Editing a nanobody against Arabidopsis LURP-one-related 7

The target is protein LURP-one-related 7 from Arabidopsis thaliana. Its site spans helices, strands and loops, and mixes hydrophobic side chains with many lysines and arginines. Every structure and binding effect described here is computed rather than measured.

Target sequence: MADSETPYHPDPEDLRRIPVDLFASKKLPGLSSGDLGFADSSEHLVFILRKSSSSLKSLLDSSGVPLFSISRLHNGVWELHKGDVEKRKDLVLTVKRTSKRFSKTESEVSFAGESSENLVIKGVPFQKSCTIYSQDSIVAQTSLMYKLRQIYVGRSKFRLTIFPGSIDHSLVVAMVAIFLQG

Starting nanobody: ELQLVESGGGLVQAGGSLTVSCAASGFTFDDYAMGWSRQAPGKERELVAGITSGGSTYYADTVKGRFTISRDNAKNTLYLQMNSLKPEDTAMYYCAADLYFGEWSGDFDYWGQGTQVTVSG

Numbering is sequential along each chain, with no antibody scheme. Edits always refer to the binder, and the starting nanobody is the first running best.

Grafting Y100R onto the running best is predicted to loosen its grip on the target greatly. In CDR3, the tyrosine lies against target L36, L49 and K57 and hydrogen-bonds to the backbone of target G34 and K51. With arginine, the binder cannot be placed reliably. A positive charge probably suits neither the leucines nor the nearby lysines.

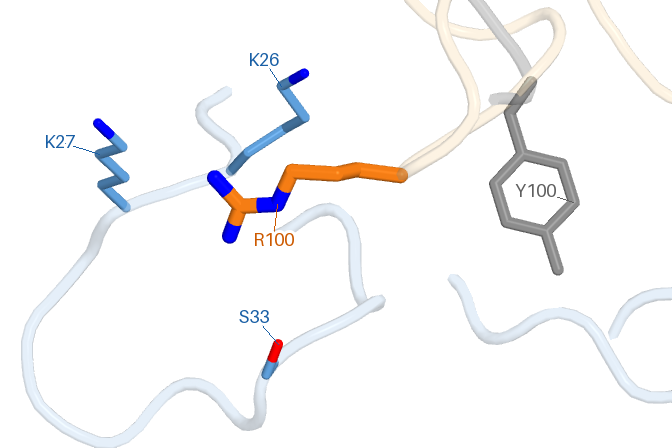
Y100R near target K26, K27 and S33, with the old binder overlaid on the new pose, the old side chain gray, the new one orange and target residues blue. Throughout, dashed lines are the polar contacts of just the one model drawn; the discussion ignores those that don't recur across predictions.

Variant G54Y/E103V is predicted to be affinity-lowering. In CDR2, Y54 rests against target R72, W78 and Q181, but the backbone of Q181 loses its hydrogen bonds to binder positions 53 and 54. In CDR3, V103 touches target F126 in place of salt bridges to target K128 and K157. The added packing apparently fails to repay these polar losses, though either edit could be responsible.

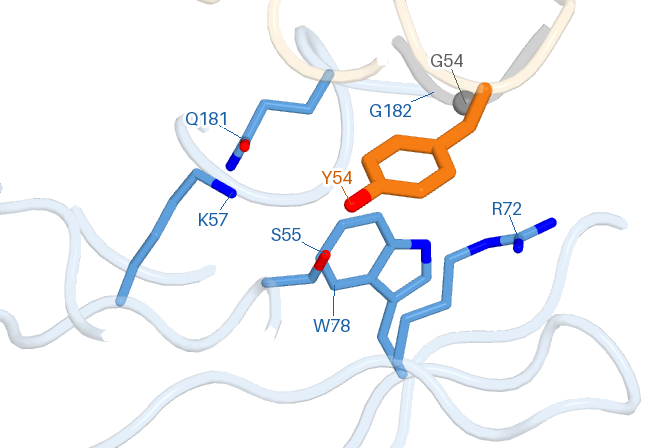
G54Y with target R72, W78 and Q181.

Introduced into the running best, T57I/L99Q produces a predicted gain in binding, and both edits are carried forward. Where binder L99 only touched target G34, glutamine hydrogen-bonds to its backbone and reaches target K51. Binder I57 gives up a backbone hydrogen bond to target S103, and binder D31 loses its salt bridges. An amide may suit the backbone at target G34 better than a hydrocarbon does, but the edits are not tested separately.

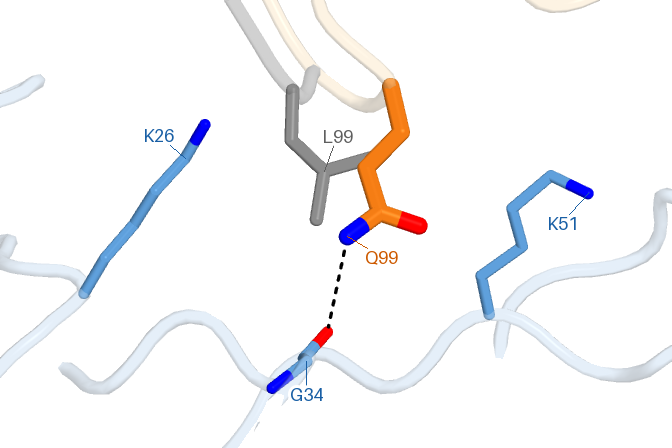
L99Q with target K26, G34 and K51.

Adding D31Y/M34F/F101Y to the running best sharply weakens its modelled grip. Beforehand, binder F101 sits in a largely hydrophobic pocket that includes target L36, L49, F158, A177 and L180. Binder D31 hydrogen-bonds to target S55, and binder M34 grazes target F126. The variant yields no trustworthy complex. Burying a hydroxyl in the pocket is a plausible cost, although the bulkier CDR1 residues could also be at fault.

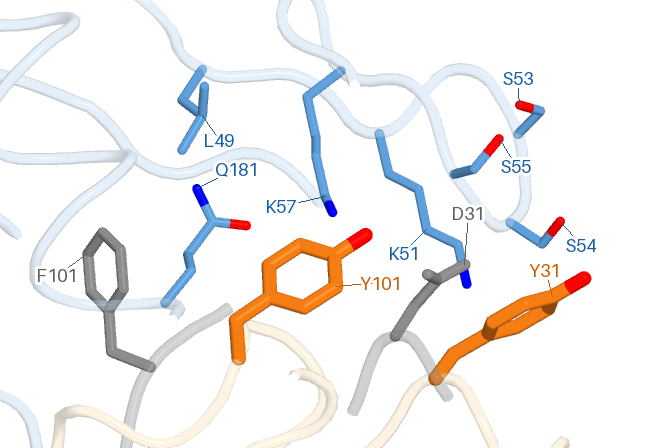
F101Y and D31Y with target L49, K51, S55 and Q181.

Variant S53E/I57T/W104Y is computed to be affinity-enhancing and becomes the running best. Binder E53 forms salt bridges with target K57 and R72 and leans on target W78. The smaller ring of binder Y104 keeps target Q127 but releases L144, while the restored binder T57 makes no lasting contact. Charge pairing could explain the gain, but no single edit can be credited.

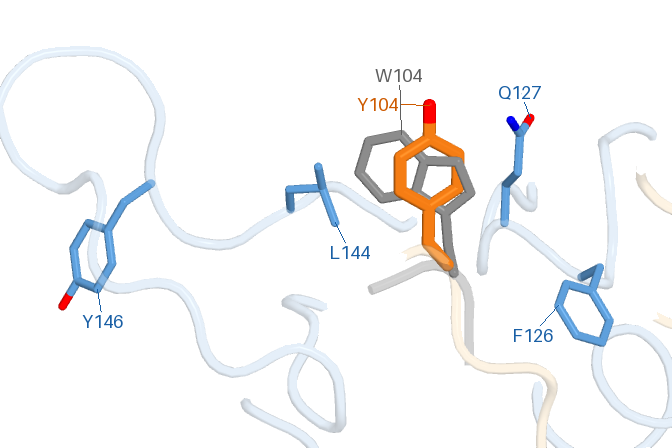
W104Y with target F126, Q127, L144 and Y146.

In the running best, A33S/Y100W produces no net change in predicted binding and is not retained. Binder S33 only brushes target F126. Tryptophan keeps the leucine contacts and the hydrogen bond to target G34, and extends to target K26, R50 and K57. It loses the hydrogen bond to the backbone of target K51, which may offset the broader packing.

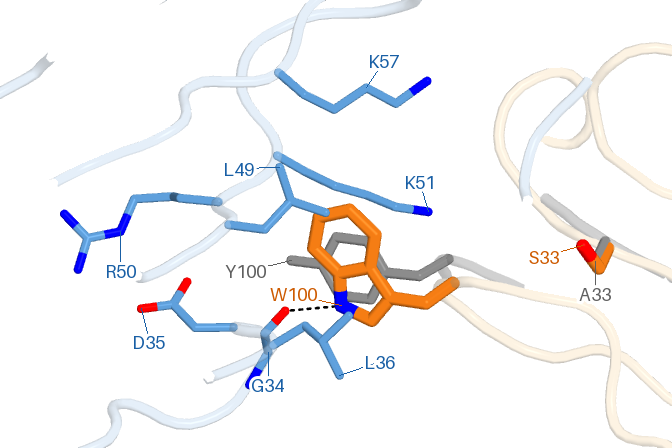
Y100W and A33S with target G34, L36, L49 and K51.

Grafting Y100W/D107S onto the running best leaves its predicted grip about the same, and neither edit is kept. The indole again spreads across target L36, L49 and R50, while its backbone now hydrogen-bonds to target K157. Serine gives up the contact of binder D107 with target R155, and binder E103 loses its salt bridge to target K128. Gains and losses seem to cancel.

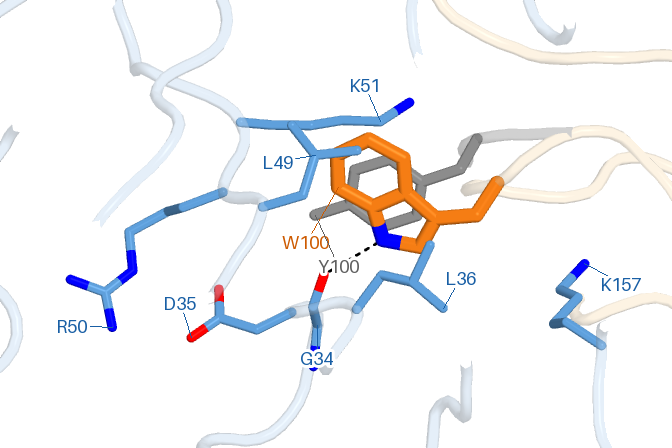
Y100W with target G34, L36, L49, R50 and K157.

Variant Y104W/S105P is expected to lower affinity. Binder W104 shifts from target Q127 to L144 and Y146. Proline, replacing a serine with no persistent contact, meets target Q127, K128 and L144. The salt bridge from binder E103 to target K128 disappears, but the previous variant tolerates that loss, so the contacts offer no clear explanation. Proline may constrain CDR3 unfavorably.

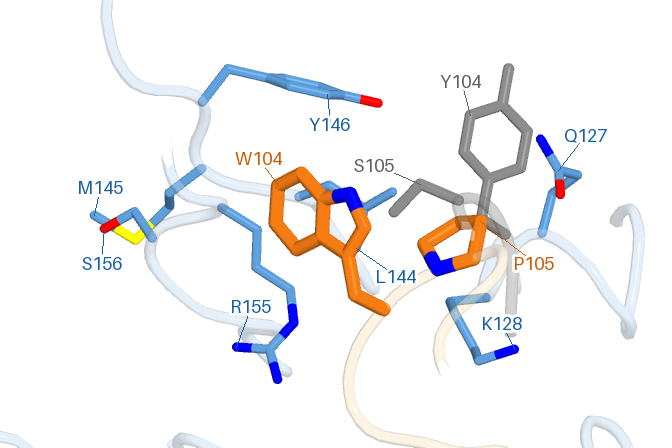
Y104W and S105P with target Q127, K128, L144 and Y146, the old binder overlaid on the new pose.

Introduced into the running best, F27R/Y100W brings no net change in computed binding and is set aside. Neither phenylalanine nor arginine at binder position 27 holds a contact with the target. Binder W100 once more trades the hydrogen bond to target K51 for packing against target K26, R50 and K57, apparently an even exchange.

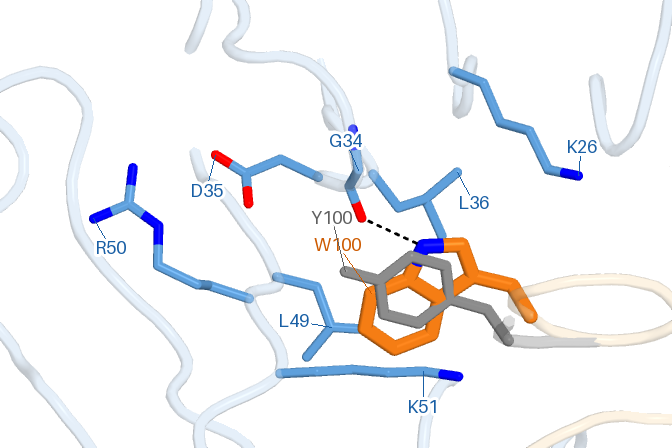
Y100W with target K26, L36, L49, R50 and K51.

Adding F27R/E53Q/Y100W/Y104W leaves the modelled grip essentially unchanged, so the running best stands. Binder Q53 loses the salt bridges to target K57 and R72, but hydrogen-bonds to target Q181 through its side chain and to R72 through its backbone. Binder W104 adds target Y146 and K147, while binder W100 packs much as before and R27 remains unengaged. The charge at position 53 thus appears dispensable in this combination.

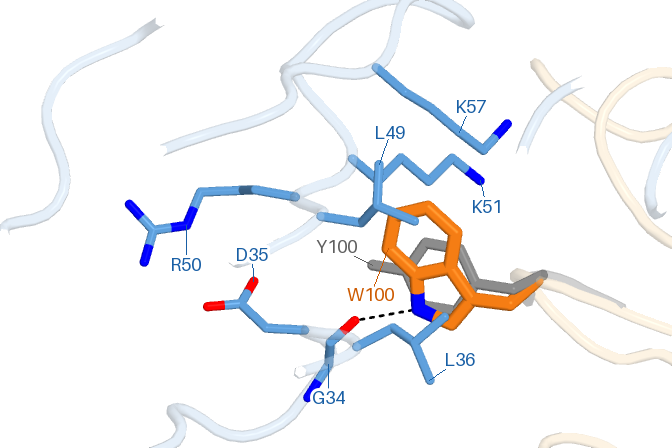
Y100W with target G34, L36, L49, R50 and K57.

Variant G35A/E53Q/Y100W is predicted to be slightly affinity-enhancing, and all three edits are carried forward. Binder A35 makes glancing contact with target F126. Binder Q53 exchanges its salt bridges for packing against target Q181 and a backbone hydrogen bond to target R72, and binder W100 covers target L36, L49 and R50. Neighboring CDR2 residues gain contacts with target K100, T105 and Q181, suggesting that a better-seated loop underlies the small gain.

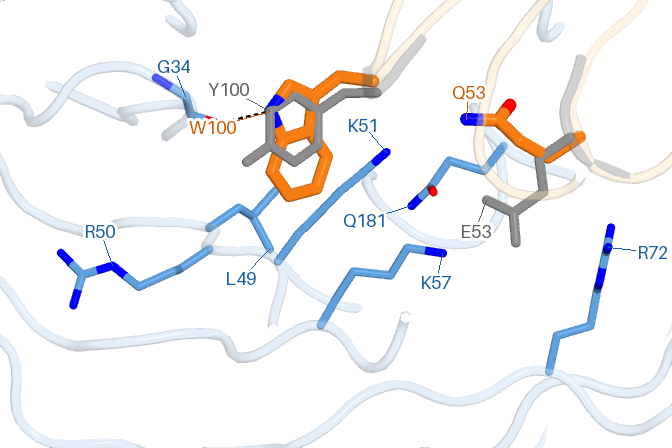
Y100W and E53Q with target G34, L49, K57, R72 and Q181.

In the running best, A35G/Q53E produces a slight loss in predicted binding. Glycine gives up the light touch on target F126. Glutamate keeps only the backbone hydrogen bond with target Q181 and forms no salt bridges this time, while binder T52 and S56 also shed contacts. Because binder W100 remains, the preceding gain seems to depend on A35, Q53 or both.

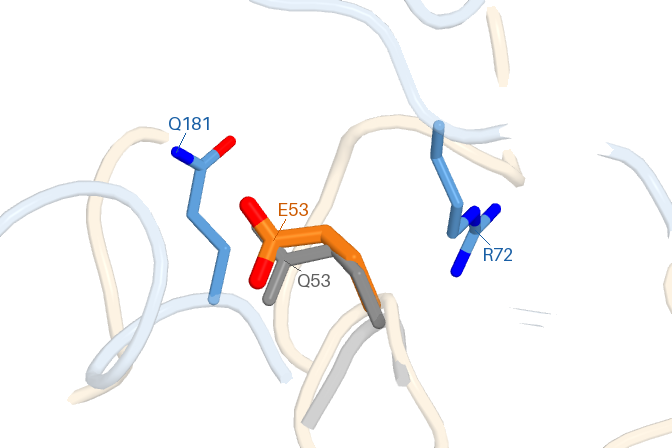
Q53E with target R72 and Q181.

Grafting F27R/D31E/Y104W onto the running best makes little difference to its computed grip, and the edits are dropped. The longer binder E31 reaches target K57 for a salt bridge but loses the hydrogen bond to target S55. Binder W104 moves from target Y146 to L144 and K147, and binder R27 again finds no steady partner. Contacts lost in CDR2 may balance the new charge pairing.

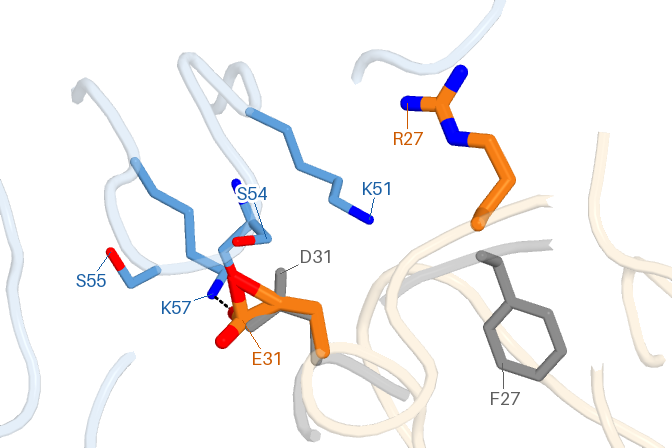
D31E and F27R with target K51, S54, S55 and K57.

Variant F27R/Y104W is modelled as affinity-preserving and does not replace the running best. Binder R27 stays out of the interface, while W104 leaves target Y146 and merely skims target Q127 and K128. This ring changes partners between variants, which suggests a loosely defined contact. Its tolerance of tryptophan here also points to proline as the likelier cause of the earlier Y104W/S105P loss.

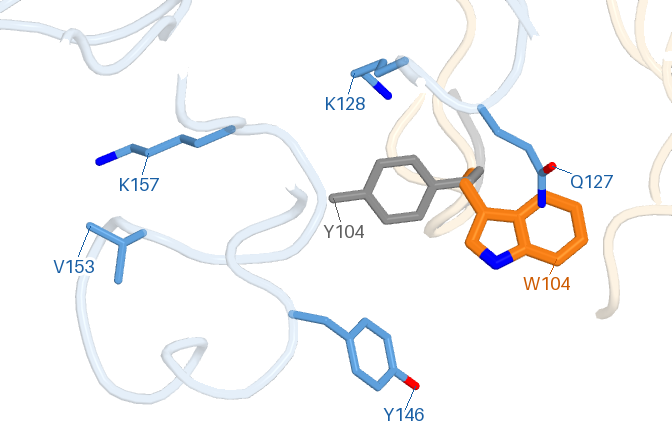
Y104W with target Q127, K128 and Y146.

The best design overall is G35A/S53Q/L99Q/Y100W/W104Y relative to the start. It is predicted to bind far better than the starting nanobody, and its interface is modelled with confidence.

Final sequence: ELQLVESGGGLVQAGGSLTVSCAASGFTFDDYAMAWSRQAPGKERELVAGITQGGSTYYADTVKGRFTISRDNAKNTLYLQMNSLKPEDTAMYYCAADQWFGEYSGDFDYWGQGTQVTVSG

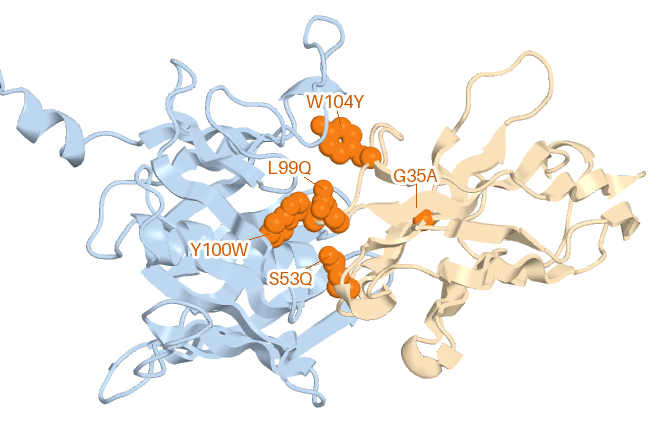
The whole final complex, with the target pale blue, the binder pale orange and side chains that differ from the start as orange spheres.

The predictions favor an aromatic pair in CDR3. Binder position 100 takes tyrosine or tryptophan, either of which covers target L36 and L49 while hydrogen-bonding to the backbone of target G34. Binder F101 occupies the pocket formed by target L36, F158, A177 and L180. Binder L47, Y58 and F108, never varied, supply further hydrophobic packing around target F126.

In CDR2, the favored designs keep small or polar residues at positions 52 to 57, with hydrogen bonds centered on target Q181. Glutamine at binder position 53, together with alanine at 35, has a slight predicted edge over glutamate with glycine. Acidic CDR3 residues complement the basic site: binder D98 and D109 pair with target K26, binder E103 with target K128, and binder D107 with target R155, although the last two contacts appear expendable in some variants. Binder Q99 accompanies a predicted gain but holds no steady contact in the final model, and positions 27 and 104 tolerate the alternatives tried.

The clearest thing to avoid is arginine at binder position 100. The predictions also disfavor D31Y/M34F/F101Y strongly, and G54Y/E103V and Y104W/S105P less severely. Those combined results argue for caution with a hydroxyl in the hydrophobic pocket, bulk at binder G54 and proline at binder position 105.